# Mutating a minibinder against a bacterial DUF488 domain-containing protein

Target, a bacterial DUF488 domain-containing protein: MTLRVVTIGVYGFDEESFLRTLREADVELLLDVRQRRGVRGPEYAWANSRRLQAALAEAGIAYEHHPELSPTTELRRLQYAEDDRQGVGKRNRRVLAGEYARRYTAEILGSADLAPIRSALPRGAALFCVERDPEACHRSLIAERLHVQVEHLRP

Starting minibinder: QPLSREGYLAQRRAFRRRDKLEDDVFLYIDSGLNYESALRMLRADGYSEAAARAGLAEALSDDYDDQ

This is the structural model for those sequences.
Amino acid sequence: MTLRVVTIGVYGFDEESFLRTLREADVELLLDVRQRRGVRGPEYAWANSRRLQAALAEAGIAYEHHPELSPTTELRRLQYAEDDRQGVGKRNRRVLAGEYARRYTAEILGSADLAPIRSALPRGAALFCVERDPEACHRSLIAERLHVQVEHLRP
Amino acid sequence: QPLSREGYLAQRRAFRRRDKLEDDVFLYIDSGLNYESALRMLRADGYSEAAARAGLAEALSDDYDDQ
Repeated sequence: MTLRVVTIGVYGFDEESFLRTLREADVELLLDVRQRRGVRGPEYAWANSRRLQAALAEAGIAYEHHPELSPTTELRRLQYAEDDRQGVGKRNRRVLAGEYARRYTAEILGSADLAPIRSALPRGAALFCVERDPEACHRSLIAERLHVQVEHLRP
Repeated sequence: QPLSREGYLAQRRAFRRRDKLEDDVFLYIDSGLNYESALRMLRADGYSEAAARAGLAEALSDDYDDQ
């Protein structure tokens, strides 16, 4: 049968609405694809890795970190330069730079072995990173490469 | 880039070791410790000075991915 994956970010949620959204989507496993798992400042500190994992465990949701699917520092800097040109920050980014998307796909997804991840997916799995919009996040590119049905969860 | 089962599990172990350092670094930074106090705590946790300094430098870099 066709596997289904959801995607979810941080910005625009609070801890309560984030966990509720995951529960309503029947998520059993959260795949964290962030390179860096800290978020500074109190508004989103609930998404910091230790705190997030504790909240997920209480909700019965398994957690795995997959840094092999995260962007490199060079790619992140490339996107930050585009953000500066657009006059936006990461929290209100709406789209990935075209060069970022091309290089991420060729370099990260082109060398990644997704087979063990795909074969281990439960019926309810979520790809997780920080960006509000999936179009501004590498999670959408991963979802495309998995060849599964995708639903983007939004705040 | 297919991995054997053993290769996949080894990769997962390496990621968890990397993650543990990041988690411990953020525990101390979020607690409000300054650099020297956080370094001292990480060394007491068993990290080498080089690893502790690298973890702190990463978390404190200007291009760290938080807003």

All structures and outcomes here were computed predictions, not laboratory measurements.

## Round 1: A59L

Engineered into the starting design, A59L preserved predicted binding. Ala59, in the binder's third helix, had only grazed target Arg40. Leu59 hydrogen-bonded to that arginine through its backbone, which requires no particular side chain. Binder Asp65 also gained packing and a salt bridge with Arg40, without net benefit, so alanine stayed.

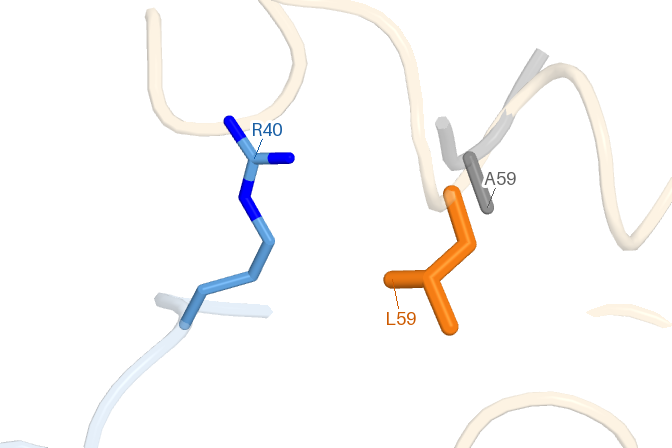
A59L beside target Arg40, with the old side chain gray, the new one orange and target residues blue. Dashes in these pictures mark polar contacts in a single prediction; the text follows the consensus of the predictions, so the two can differ.

## Round 2: D63E

The modeled interaction between the target and the D63E variant was essentially unaffected. Binder loop residue Asp63 had made a salt bridge and a backbone hydrogen bond with target Arg36, and rested against Tyr80. The longer glutamate paired with target Arg77 instead, its backbone bonding to Arg76 and Tyr80. Trading one arginine partner for another apparently came out even, and Asp63 remained.

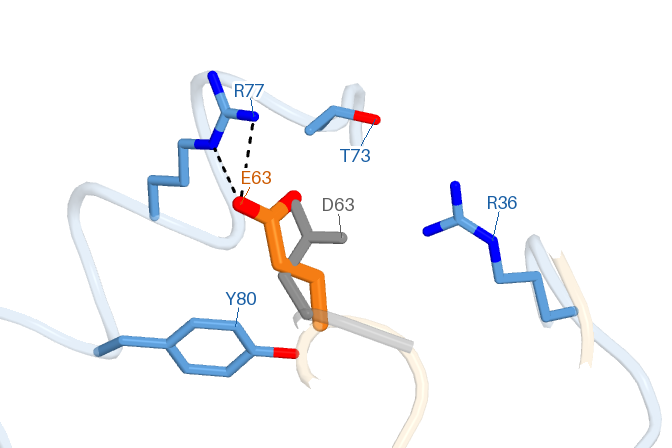
D63E with target Arg36, Thr73, Arg77 and Tyr80.

## Round 3: D30N

When D30N was modeled, the complex was about as stable as before. Asp30, in the binder's first helix, had hydrogen-bonded to target Asn48, whereas the neutral amide hardly reached it. Neither the charge nor the bond seemed essential. The mutation was set aside.

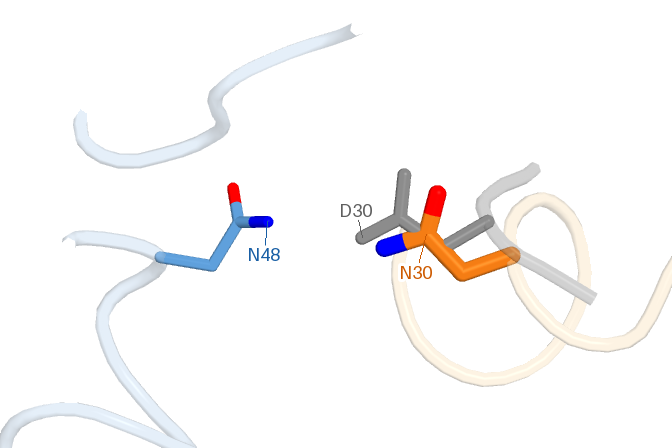
D30N next to target Asn48.

## Round 4: R18P

Introduced into the running best, R18P greatly loosened predicted binding. Arg18, in the binder's first helix, had hydrogen-bonded to the backbone of target Gln35. The variant could not be placed reliably on the target, so its contacts were unknown. Proline cannot donate that bond and lacks the backbone NH a helix needs, and either deficit may have contributed. Arg18 was retained.

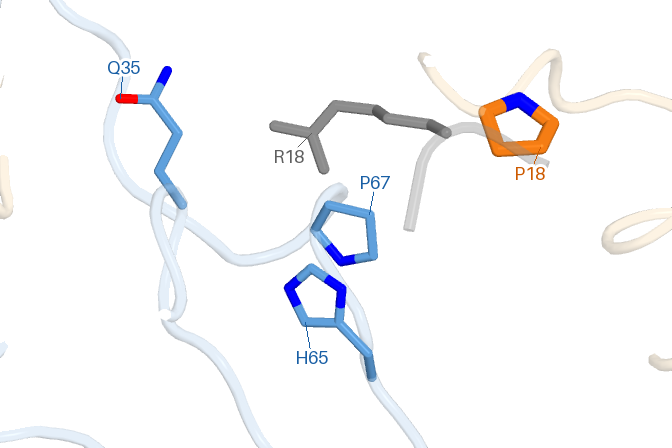
R18P, with the variant overlaid on the earlier pose, near target Gln35, His65 and Pro67.

## Round 5: D65N

For the D65N variant, the computed interaction changed little. Binder loop residue Asp65 had lain against target Lys90, while asparagine lay against Arg40. Neither formed a salt bridge, which may explain why the charge was dispensable. Asp65 stayed.

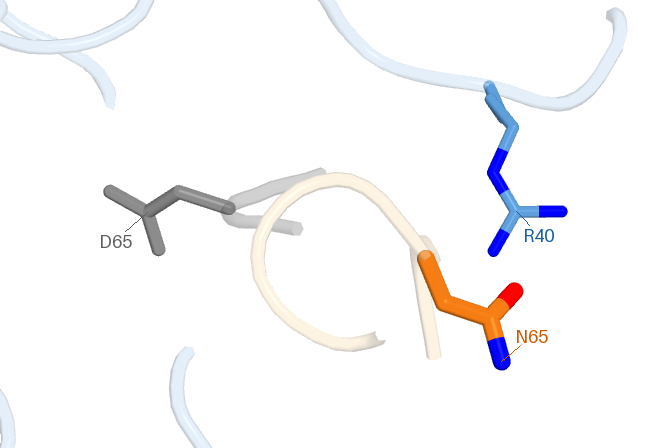
D65N near target Arg40, with the old binder overlaid on the new pose.

## Round 6: Q67W

Modeling Q67W left the stability of the complex roughly unchanged. The binder's terminal Gln67 had brushed target Arg91, and tryptophan settled against Lys90. Binder Asp23 also gained packing on target Arg50, and binder Asp65 a salt bridge to Arg40. Contacts near a probably mobile chain end may have been worth little, and the mutation was not kept.

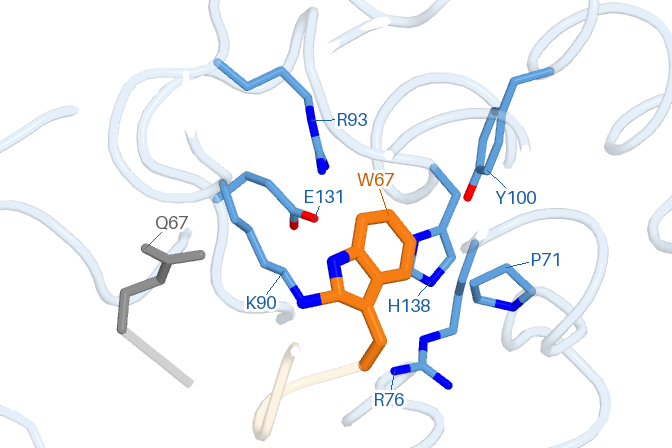
Q67W among target residues including Arg76, Lys90, Arg93 and Tyr100, with the old binder overlaid on the new pose.

## Round 7: D66K

Built into the running best, D66K maintained predicted binding. Binder loop residue Asp66 had formed a salt bridge with target Arg40, whereas lysine leaned on target Tyr80. Tolerance of a charge reversal suggested that the tail could rearrange and that this bridge contributed little. Asp66 remained.

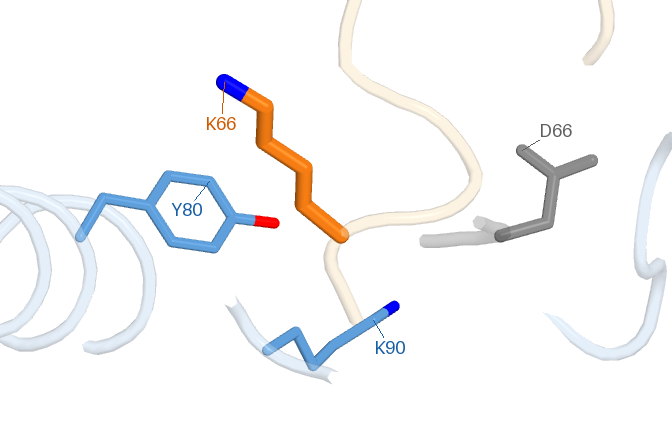
D66K with target Tyr80 and Lys90, the old binder overlaid on the new pose.

## Round 8: L3A

The L3A variant's predicted interaction with the target held steady. Leu3, in the binder's opening loop, had made a backbone hydrogen bond to target Asp113, and alanine had no persistent contact. This end of the binder appeared peripheral. Leucine was left in place.

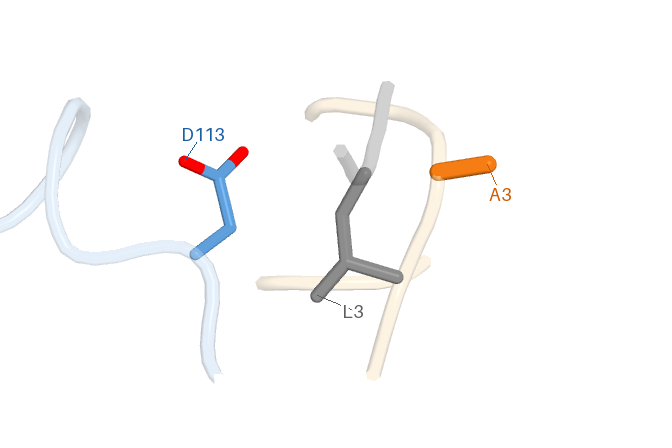
L3A near target Asp113.

## Round 9: E58N

With E58N modeled, the complex was neither noticeably stabilized nor destabilized. Glu58, in the binder's third helix, had packed against target Arg36 and formed a salt bridge with it. The shorter, neutral asparagine hydrogen-bonded to the same arginine, which seemed an adequate substitute. The mutation was not adopted.

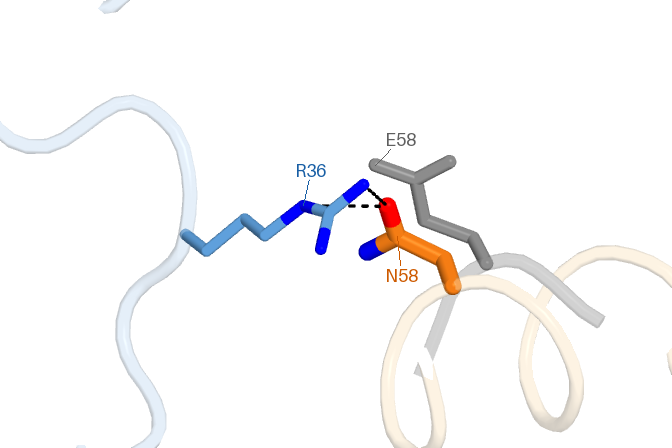
E58N beside target Arg36.

## Round 10: R12Q

Placed in the running best, R12Q left predicted binding about the same. Arg12, in the binder's first helix, had hydrogen-bonded to target His66 and the backbone of His65. Glutamine made no lasting contact. Binder Phe15 also lost its packing on target Glu68, while binder Asp23 gained packing on Arg50. The arginine's bonds looked expendable, but without a gain Arg12 stayed.

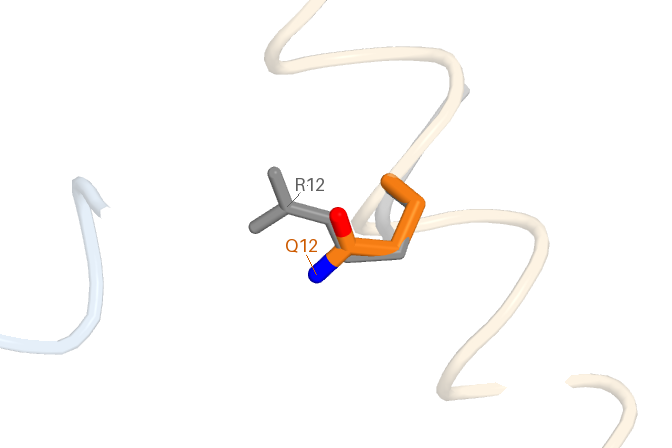
R12Q, with the old binder overlaid on the new pose and no target residue close enough to draw.

## Round 11: D23M

The computed interaction between the target and the D23M variant suffered. Asp23, in the binder's first helix, had formed a salt bridge with target Arg37 and a hydrogen bond with Ser49. No dependable pose emerged for the variant. Methionine probably failed to replace a carboxylate suited to this polar, positively charged patch. Asp23 was retained.

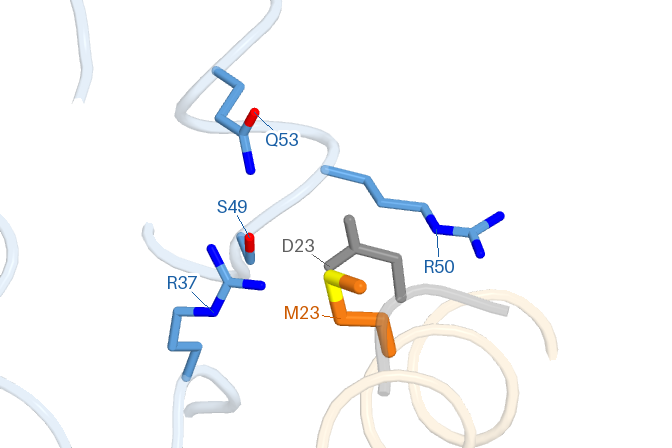
D23M with target Arg37, Ser49, Arg50 and Gln53.

## Round 12: D19Y

When D19Y was modeled, the complex was stabilized. Asp19, in the binder's first helix, had packed against target Arg37 and His65, with hydrogen bonds to both and a salt bridge to the arginine. Tyrosine gave up those polar links but kept the packing, extended it to target Gln35 and Pro67, and hydrogen-bonded to the Gln35 backbone. Binder Asp23 also came to rest on target Arg50.

A broad ring with a polar tip probably filled this site better than a small acid. This variant became the running best.

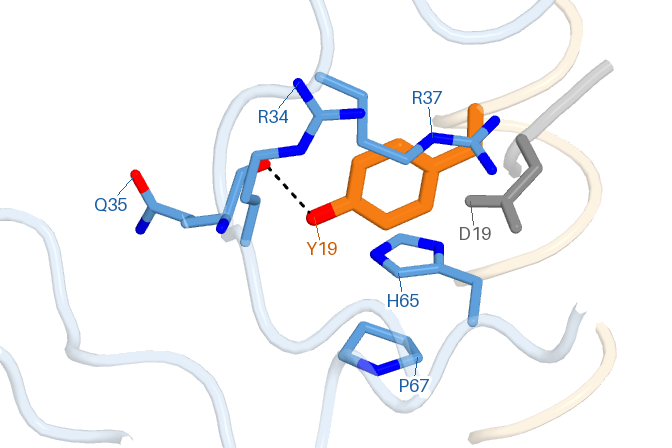
D19Y amid target Arg34, Gln35, Arg37, His65 and Pro67.

## Round 13: Y64F

Added to the new running best, Y64F preserved predicted binding. Binder loop residue Tyr64 had packed on target Arg36. Phenylalanine did likewise and also reached target Arg76, while binder Phe26 gained contact with Val39. The hydroxyl seemed unnecessary, but removing it brought no clear advantage, so Tyr64 remained.

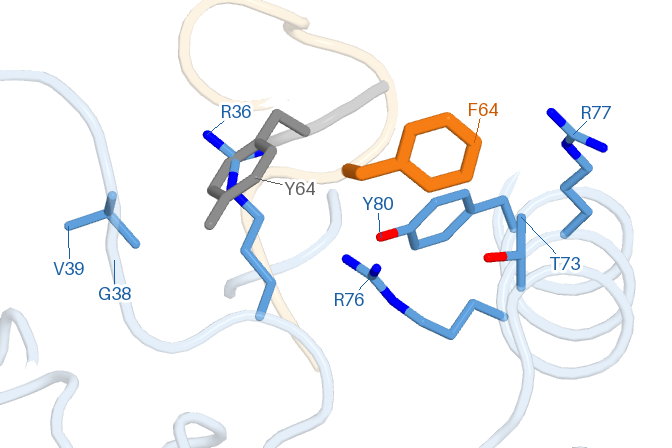
Y64F with target residues including Arg36, Gly38, Val39 and Arg76.

## Round 14: Q11Y

In the Q11Y variant, the predicted interaction weakened. Gln11, in the binder's first helix, had only skimmed target Glu68, and tyrosine found no consistent partner. Binder Phe15 lost its packing on Glu68 and binder Asp23 its packing on target Arg50, although binder Asp66 gained a hydrogen bond to Tyr80.

The ring may have shifted the helix. However, R12Q had lost the same Phe15 contact harmlessly, so the contacts did not fully explain the decline. Gln11 stayed.

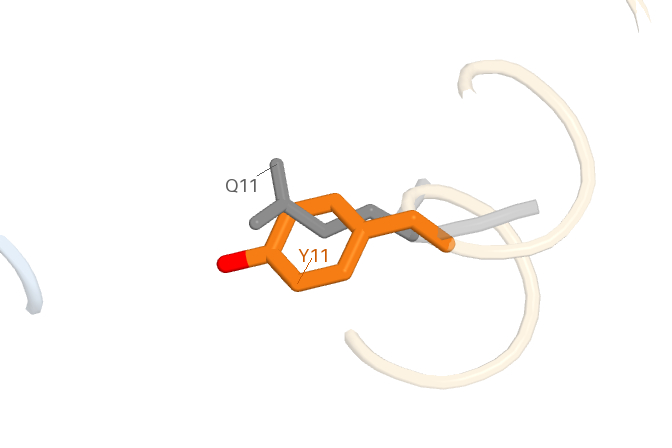
Q11Y, with the old binder overlaid on the new pose and no target residue within drawing range.

## Round 15: D65E

Once D65E was modeled, the complex became more stable. In the running best, binder loop residue Asp65 had hydrogen-bonded to the backbone of target Arg40, whereas glutamate only grazed Val39 and Arg40. The gains lay elsewhere: binder Phe26 packed on target Val39, binder Asp63 packed on Arg36, and the backbone of binder Ala59 bonded to Arg40. Binder Glu22 lost its salt bridge to target Arg37.

The longer side chain may have let the binder's tail settle differently. That fitted the earlier indifference to asparagine, which is about the size of aspartate, although the direct contacts did not account for the gain. D65E joined D19Y in the running best.

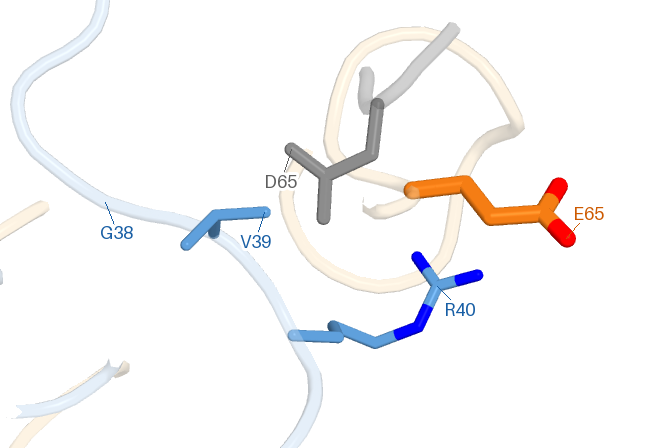
D65E near target Gly38, Val39 and Arg40.

## Round 16: R18Y

Engineered into the running best, R18Y loosened predicted binding. In the binder's first helix, Arg18's hydrogen bond to the target Gln35 backbone gave way to a tyrosine bond with target Arg36. Binder Glu22 regained its salt bridge to Arg37, but this did not compensate. Since proline had also fared poorly here, arginine's long reach to the Gln35 backbone probably mattered. Arg18 was kept.

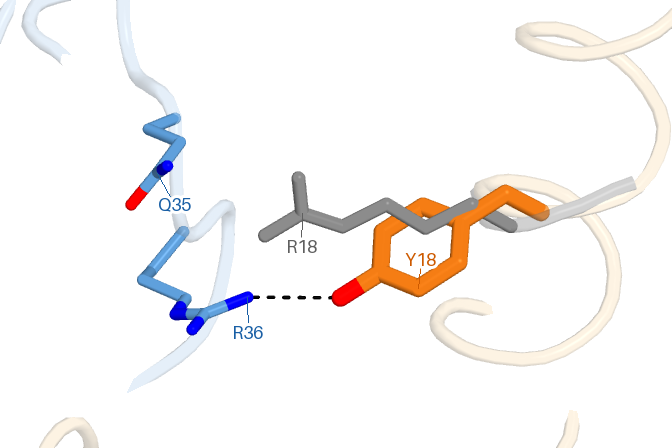
R18Y beside target Gln35 and Arg36.

## The final design

The overall best carried D19Y and D65E. Its interface was confidently modeled, and its predicted binding was far better than the starting design's.

Final sequence: QPLSREGYLAQRRAFRRRYKLEDDVFLYIDSGLNYESALRMLRADGYSEAAARAGLAEALSDDYEDQ

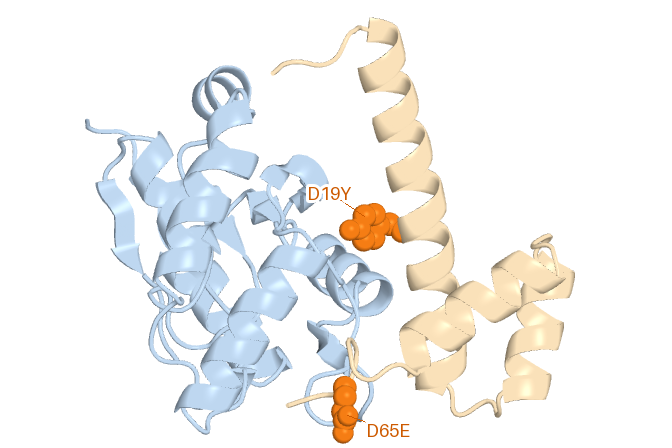
The final complex, with the target pale blue, the binder pale orange and the side chains changed by D19Y and D65E as orange spheres.

## What the predictions favored for this target

The interface centered on the target's arginine-rich loop from Gln35 to Arg40 and the nearby His65 and Pro67. On the binder's first helix, the predictions favored arginine at 18 to reach the Gln35 backbone, tyrosine at 19 for broad packing and a hydrogen bond, and aspartate at 23 to meet Arg37 and Ser49. Binder Phe15 and Phe26 supplied further packing and binder Asp24 paired with target Arg50, though none of these was mutated.

In the binder's tail, glutamate was favored at 65, probably indirectly, with the backbone of residues 59 to 61 engaging target Arg40. Either acid served at 63, and either tyrosine or phenylalanine at 64. The chain ends tolerated the changes tried.

The predictions argued against proline or tyrosine at binder position 18, methionine at 23 and tyrosine at 11. Despite the target's many arginines, several individual salt bridges were expendable, and added bulk helped most clearly where it had a surface to pack against.